Nanobody variants against a bacterial DUF5615 family PIN-like protein

Target, a DUF5615 family PIN-like protein: MRFLVDEQLPPALARYLSLAGHDAQHVSDIGLARAADSVVWREAMRIGAILVSKDEDFVSLVPSSQGQGRLIWMRTGNASRAAIIQTFEAALPQLLEALASGESIIEVNDGQSSS

Starting nanobody, numbered sequentially along the chain: EVQLVESGGGLVQPGGSLRLSCAASGRSISDFILAWYRQAPGKGRELVAGIFFLELGHYADSVKGRFTISRDNAKNTLYLQMNSLRPEDTAVYYCAALDLFSDKPVYGGPRMWDYWGQGTLVTVSS

Backbone model:
Amino acid sequence: MRFLVDEQLPPALARYLSLAGHDAQHVSDIGLARAADSVVWREAMRIGAILVSKDEDFVSLVPSSQGQGRLIWMRTGNASRAAIIQTFEAALPQLLEALASGESIIEVNDGQSSS
Amino acid sequence: EVQLVESGGGLVQPGGSLRLSCAASGRSISDFILAWYRQAPGKGRELVAGIFFLELGHYADSVKGRFTISRDNAKNTLYLQMNSLRPEDTAVYYCAALDLFSDKPVYGGPRMWDYWGQGTLVTVSS
């Protein structure tokens, strides 16, 4: 799958996804660091990427995308780079299953375990 | 200063096994995403296996079920257990580390890695 990782998430998350066999970029890799949310969203849709972001403002953009936009919404708070990657790694099998089933918004919380 | 040193390569018959080691110094391997690459003569480096915080390894299709990546944080060492070796596994094997605190741009392939070892030769031949 193809992913675009938003500014507030670490570039290392995109590198992790690349190692897991996906096509992943961080917004800083494509010159979109500090770009407006609408610019980032449009680019994700243009390249067919799933946007990975902490910003809830993208949640409201998904319905207006007519099924073209897809979002992984990271609700991890102010976690370290390592903790964010660990959370994503633990959630990845379920994330991929949900995307394959046609879900357009997938929420990831610190409680990915059944805690 | 981070240094990675591979060892454990050698000559082995088809069907045999080897365990490669990558000893790190300068920093804890827990600070890194880790991988093994290999380079056959006349070819580019290719990813063999990667490992992250969970002990779950990610593998190239050509080695799945035969190779196991692991690490021992207490010994500051990354391992590659290679079983059921085939002649096409002949290559120089490299360990690589990506600093979790790095903000380096993401590229595909070998350019993404911050540190590389010098390599250890594995030859699979009858």

All structures and effects described here come from computation, and none is measured by experiment.

Trial 1. The substitutions are L to D at position 54, in CDR2, and P to G at position 105, in CDR3. In the starting baseline, L54 rests against target E89 and A90 and has a backbone hydrogen bond with E89, while P105 has one with target R15. The predicted effect is a looser hold on the target, so the baseline stays. The variant cannot be placed reliably. A carboxylate near E89 and a more flexible CDR3 are both plausible costs, which this pair cannot separate.

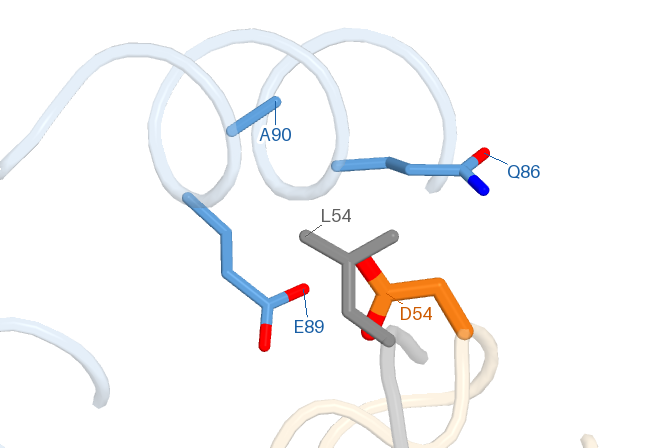
L to D at position 54 near target Q86, E89 and A90, with the old side chain in gray, the new one in orange and target residues in blue. Throughout, dashed lines are the polar contacts of just the one model drawn; the text follows the consensus of the predictions, so the two can differ.

Trial 2. CDR3 takes L to E at position 100 and V to F at position 106. L100 grazes target A12, R81 and I85. V106 sits against target P11, R15 and D29, with a backbone hydrogen bond to D29. Incorporating the pair is expected to reduce affinity, and neither substitution is kept. The new contacts are uncertain. Phenylalanine may be too large for the valine site, or glutamate may be poorly suited to the nonpolar A12 and I85.

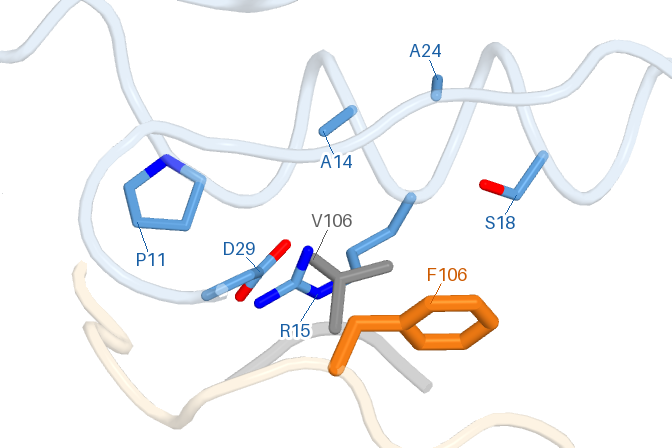
V to F at position 106, with target P11, A14, R15, S18, A24 and D29.

Trial 3. This variant combines F to D at position 52, in CDR2, with L to S at position 100. F52 lies against target Y16, L19 and E89, and L100 makes only marginal contact with target A12, R81 and I85. The likely effect, as modelled, is weaker binding, and the baseline is unchanged. No dependable pose emerges. Both substitutions put small polar groups beside partly hydrophobic surface, and the aspartate might also repel E89.

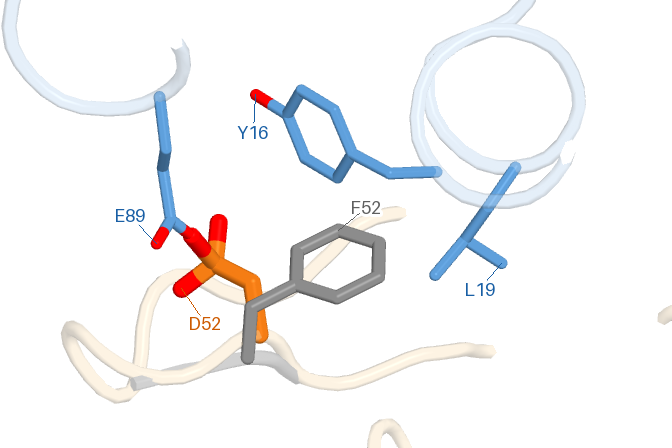
F to D at position 52, with target Y16, L19 and E89.

Trial 4. F to Y at position 52 comes with K to S at position 104, in CDR3. F52 contacts target Y16, L19 and E89, and K104 has a backbone hydrogen bond with target R15. The prediction classes this mutant as affinity-reducing, and it is dropped. Its position on the target is unresolved. There may be no room for an added hydroxyl at 52, or the long, positive side chain at 104 may be missed.

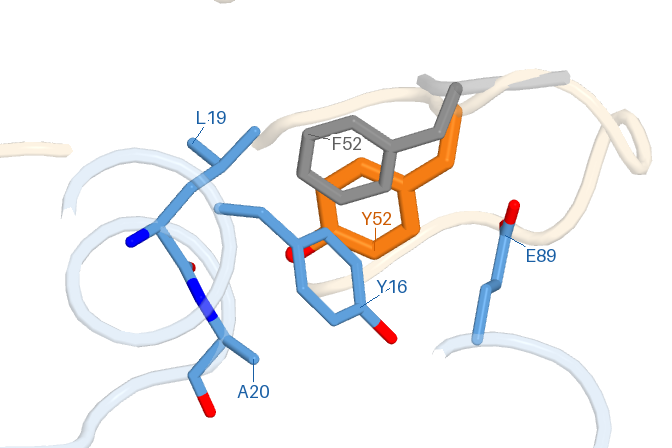
F to Y at position 52, with target Y16, L19, A20 and E89.

Trial 5. The single substitution is P to K at position 105, where proline has a backbone hydrogen bond with target R15. The computed hold is about as tight as before, and the baseline keeps proline. The pose is too uncertain to show what lysine touches. The result suggests that the proline ring is not essential here.

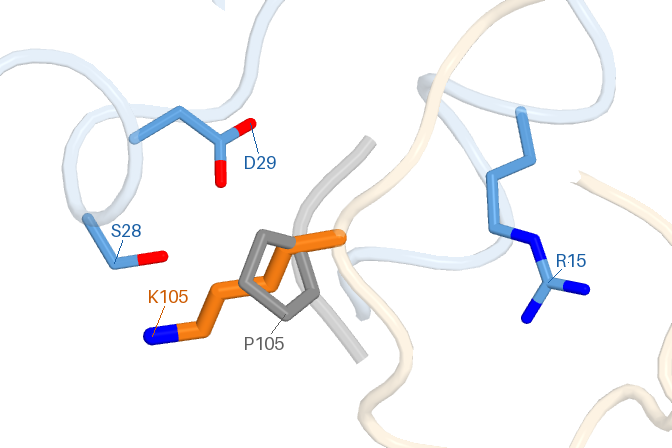
P to K at position 105, with target R15, S28 and D29.

Trial 6. L to N at position 54 replaces the leucine that covers target E89 and A90 and has a backbone hydrogen bond with E89. Incorporating asparagine is predicted to reduce affinity, so leucine stays. New contacts cannot be assigned with confidence. Asparagine is close to leucine in size but polar, which points to lost nonpolar contact with this target helix as the likely cost.

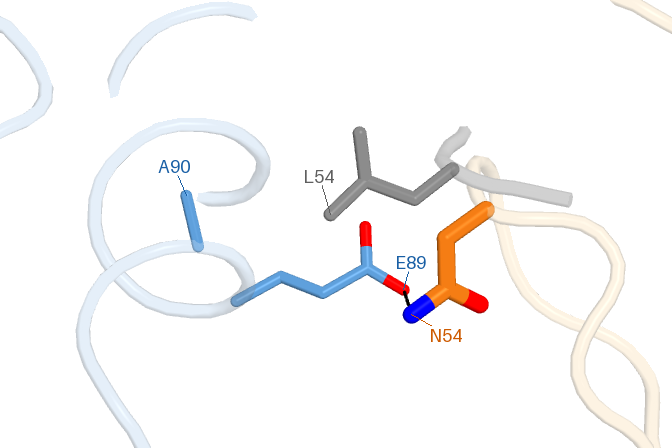
L to N at position 54, with target E89 and A90.

Trial 7. L to D at position 54 now appears alone, again replacing the leucine against target E89 and A90. The expected effect is that binding gets weaker, and the substitution is not kept. Although there is no trustworthy pose, this shows that the aspartate from trial 1 is unfavorable without the glycine. Repulsion from E89 may contribute, but neutral asparagine also loses ground, so removal of the hydrophobic side chain better explains both results.

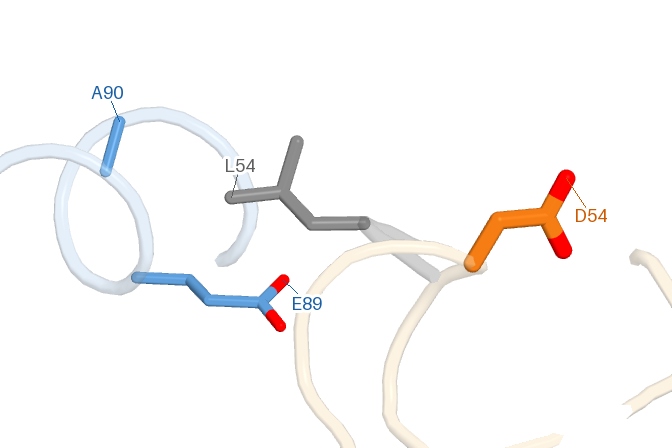
L to D at position 54, with the variant laid onto the earlier design's pose beside target E89 and A90.

Trial 8. The substitution is S to F at position 102, a CDR3 residue with a backbone hydrogen bond to target R81. The mutant is predicted to be roughly affinity-neutral, and serine stays. F102 keeps that bond and adds no packing, while the backbone hydrogen bonds from binder P105 to target R15 and binder V106 to target D29 disappear. A backbone contact can plausibly tolerate a different side chain, though the contacts do not explain why the other losses cost so little.

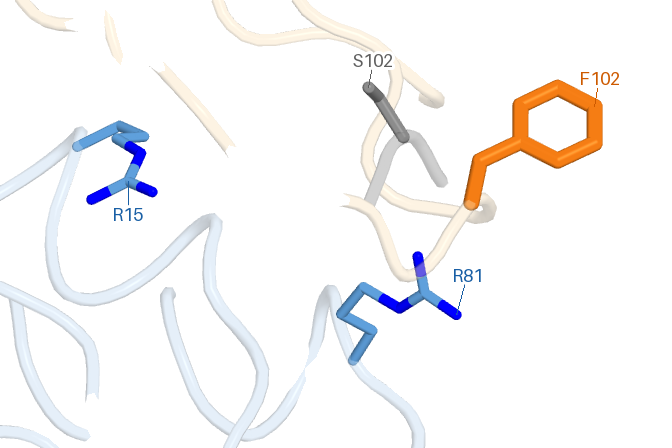
S to F at position 102, with target R15 and R81.

Trial 9. F to A at position 52 removes the ring that lies against target Y16, L19 and E89. The modelled hold becomes far tighter, and this variant is the new baseline. A52 touches only Y16. In CDR3, L100 gains contact with target A82, while F101 and S102 lose their backbone hydrogen bonds to target R81 and P105 loses its bond to target R15. These contacts alone do not explain so large a gain. One possibility is that the ring crowds the interface and alanine lets it settle. That would fit the earlier paired variants, since tyrosine keeps the bulk and aspartate introduces a charge.

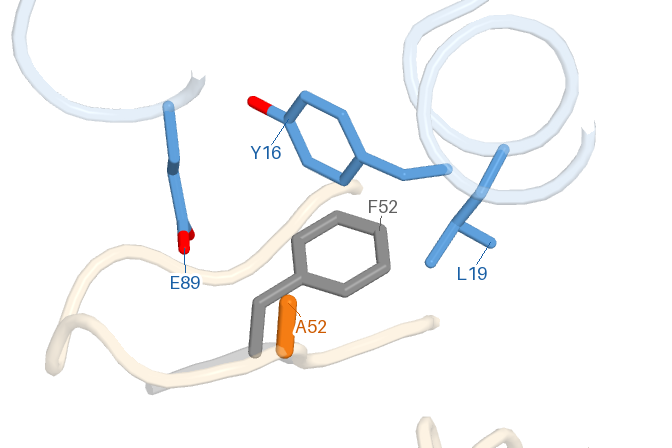
F to A at position 52, with target Y16, L19 and E89.

Trial 10. CDR3 takes K to R at position 104 and Y to R at position 107. K104 has a backbone hydrogen bond with target R15, and Y107 just brushes target D29. Incorporating both is predicted to boost affinity, and they join A52 in the baseline. R104 retains the bond with R15, and R107 lightly touches target Q25. The contacts change too little to give a clear cause. Extra positive charge in the neighborhood of D29 may help, but neither arginine can be credited alone.

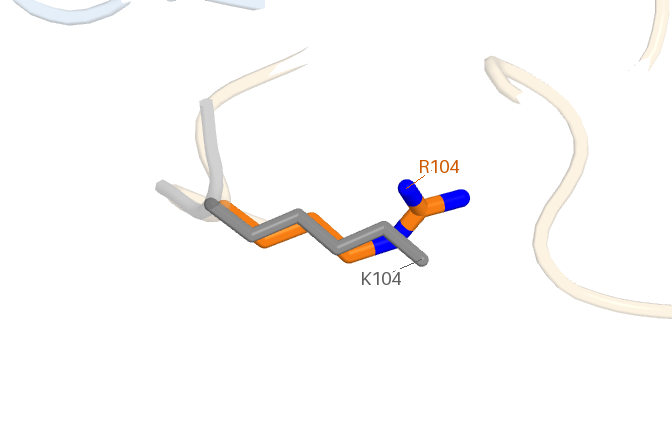
K to R at position 104, with no target residue close enough to be drawn.

Trial 11. The substitutions are A to P at position 52 and V to P at position 106. A52 touches target Y16, while V106 rests on target R15 and has a backbone hydrogen bond with target D29. The likely effect, by computation, is much weaker binding, and both are discarded. The complex cannot be modelled with confidence. Proline restricts the backbone and has no amide hydrogen, so it could distort either loop or break the bond to D29.

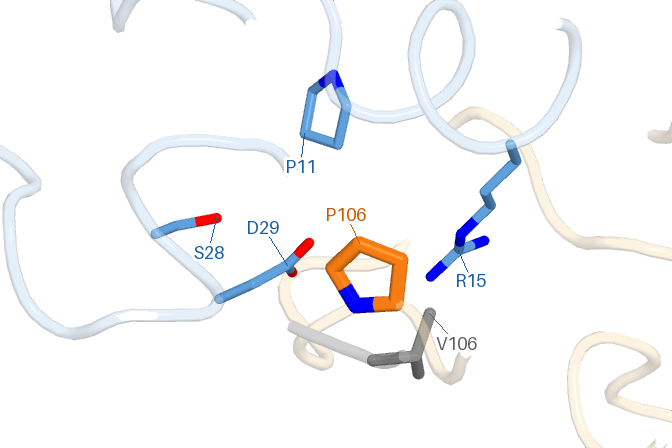
V to P at position 106, with target P11, R15, S28 and D29.

Trial 12. F to H at position 53, in CDR2, is paired with L to I at position 98, in CDR3. F53 lies on target I85 and Q86 with a backbone hydrogen bond to target E89, and L98 contacts target A12 and R15. The computed classification is about affinity-neutral, so the baseline stands. H53 keeps the bond and touches target A82 and Q86, while I98 contacts only R15. Binder M112 gains target S18, and binder L100 loses its packing against target R81. Both substitutions roughly preserve size, and the small gains and losses may cancel.

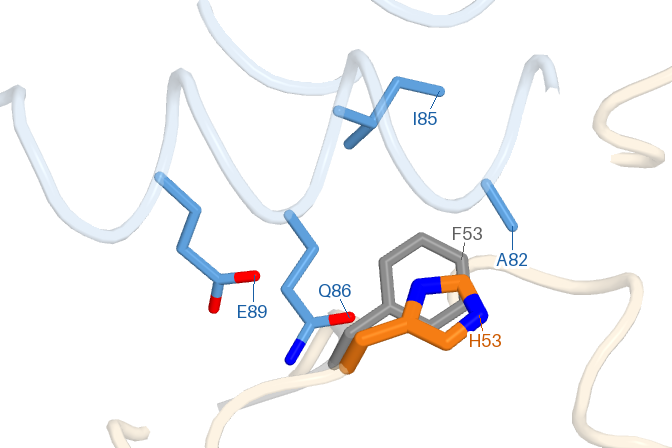
F to H at position 53, with target A82, I85, Q86 and E89.

Trial 13. R to W at position 104 replaces the arginine that has a backbone hydrogen bond with target R15. The predicted hold is far looser, and arginine stays. W104 makes no consistent contact with the target. Binder L100 and F101 also stop packing against target R81, and L100 loses its backbone hydrogen bond there. Position 104 therefore seems to support the surrounding CDR3 shape, a role that a flexible, positive side chain may fill better than a bulky ring.

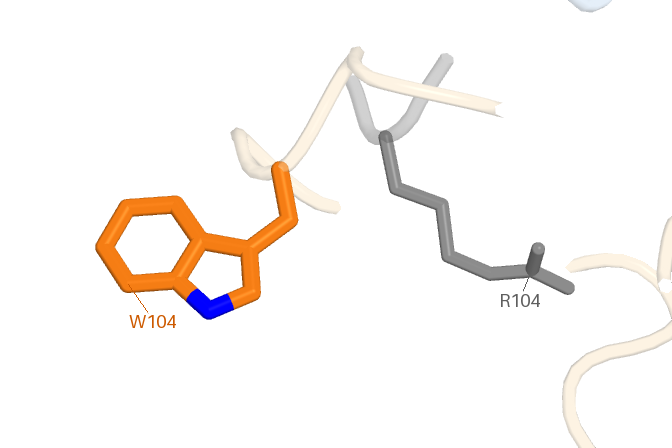
R to W at position 104, with the old binder laid onto the new pose and no target residue near enough to be drawn.

Trial 14. CDR3 takes L to G at position 100 and S to D at position 102. L100 sits against target R81 and A82 with a backbone hydrogen bond to R81, and S102 skims target P11 and R81. Incorporating the pair is expected to reduce affinity greatly, and it is not carried forward. The pose shifts, with G100 bonding backbone to backbone with A82 and binder F101 moving from R81 to A82. Binder D99, D102 and R104 gain backbone hydrogen bonds with R81. However, binder D103 loses its salt bridge to R81, and binder I33 leaves target Y16. The new hydrogen bonds apparently do not repay the lost packing and charge pairing, although either substitution could drive the shift.

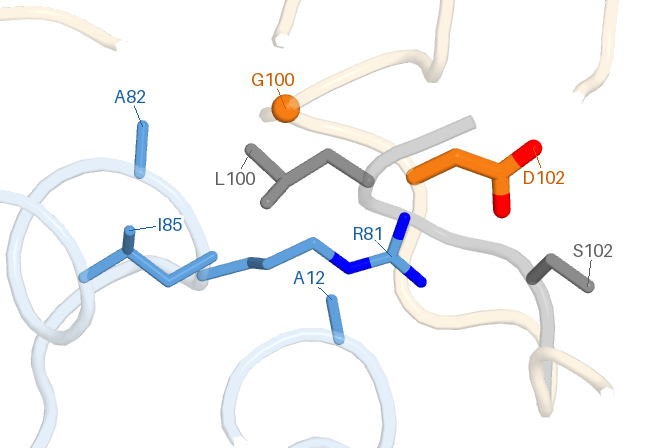
L to G at position 100 and S to D at position 102, with target A12, R81, A82 and I85.

Trial 15. The substitutions are F to N at position 53 and R to M at position 104. F53 covers target I85 and Q86 and has a backbone hydrogen bond with target E89, while R104 has one with target R15. The predicted effect is that binding gets much weaker, so the baseline is retained. N53 keeps Q86 and the E89 bond but loses I85, and M104 only grazes target R81. Binder L100 loses both its packing and its hydrogen bond at R81, as in trial 13. That parallel suggests a cost from removing the arginine, though loss of the ring at 53 may also matter.

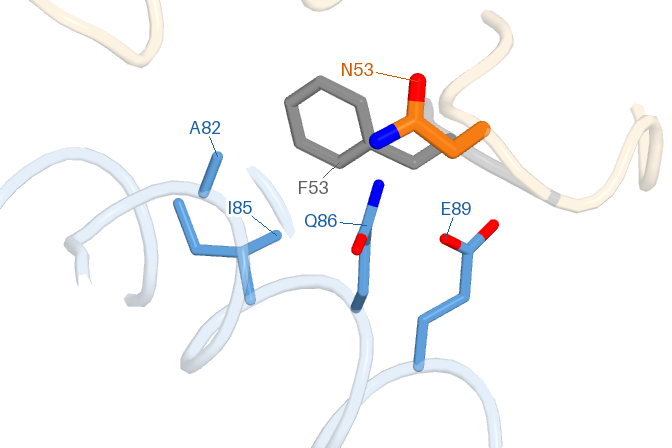
F to N at position 53, with target A82, I85, Q86 and E89.

Trial 16. L to V at position 98 comes with L to I at position 100. L98 touches target A12 and R15, and L100 contacts target R81 and A82 with a backbone hydrogen bond to R81. The mutant is predicted to be affinity-enhancing and becomes the baseline. V98 keeps only R15, while I100 retains the leucine's contacts and adds target A12 and I85. Binder I33 also gains A12, and binder M112 gains target S18. The shorter valine may leave room for isoleucine to span two target helices, but their separate contributions are unknown.

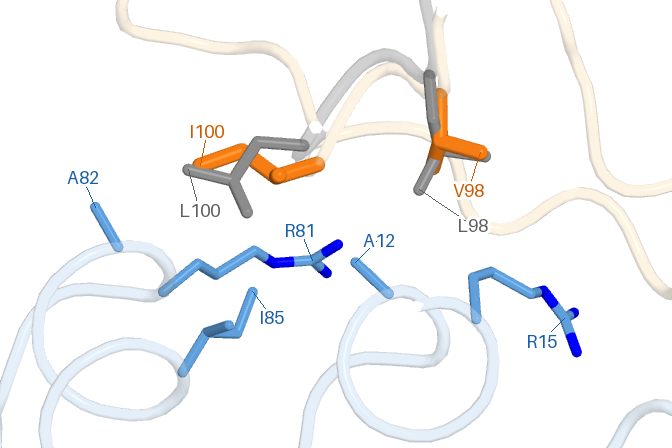
L to I at position 100 and L to V at position 98, with target A12, R15, R81, A82 and I85.

The highest-ranked design is the trial 16 variant, which differs from the start by A52, V98, I100, R104 and R107. It has a confidently modelled interface and is predicted to bind far better than the starting nanobody.

Final sequence: EVQLVESGGGLVQPGGSLRLSCAASGRSISDFILAWYRQAPGKGRELVAGIAFLELGHYADSVKGRFTISRDNAKNTLYLQMNSLRPEDTAVYYCAAVDIFSDRPVRGGPRMWDYWGQGTLVTVSS

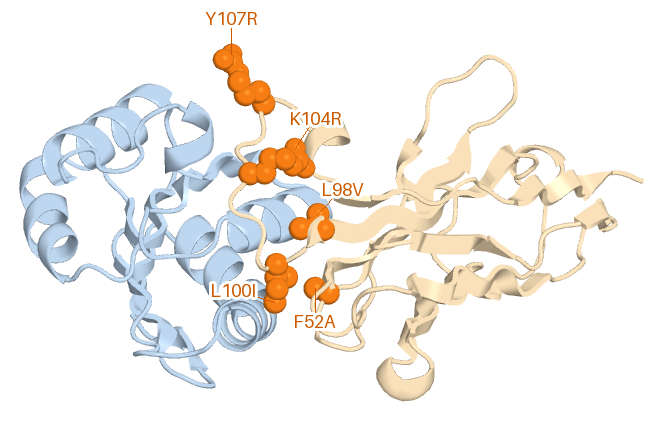
The whole final complex, with the target in pale blue, the binder in pale orange and the side chains that differ from the start as orange spheres.

The predictions favor a binder that lays closely fitting nonpolar side chains across the target's helical surface, from A12 to A20 and from R81 to A90. In CDR2, that means a small alanine at 52 against target Y16, the clearest single gain, and leucine at 54 against target E89 and A90. A ring at 53 appears to suit the surface around target Q86. Binder I33, L47, H58, M112 and W113 also cover the first of these stretches, though no trial tests their preferences.

In CDR3, the predictions favor valine at 98 together with isoleucine at 100, and arginine at 104 together with arginine at 107. Target R81 is held by binder I100 and F101 and by a salt bridge from D103, while binder V106 links target R15 and D29. Positions 102 and 105 each tolerate the one substitution tested alone.

The predictions argue against phenylalanine at 52, asparagine or aspartate at 54, and tryptophan at 104. With less certainty, because the evidence comes from paired substitutions, they also disfavor tyrosine, aspartate or proline at 52, glycine or polar residues at 100, uncharged replacements at 104, and phenylalanine or proline at 106.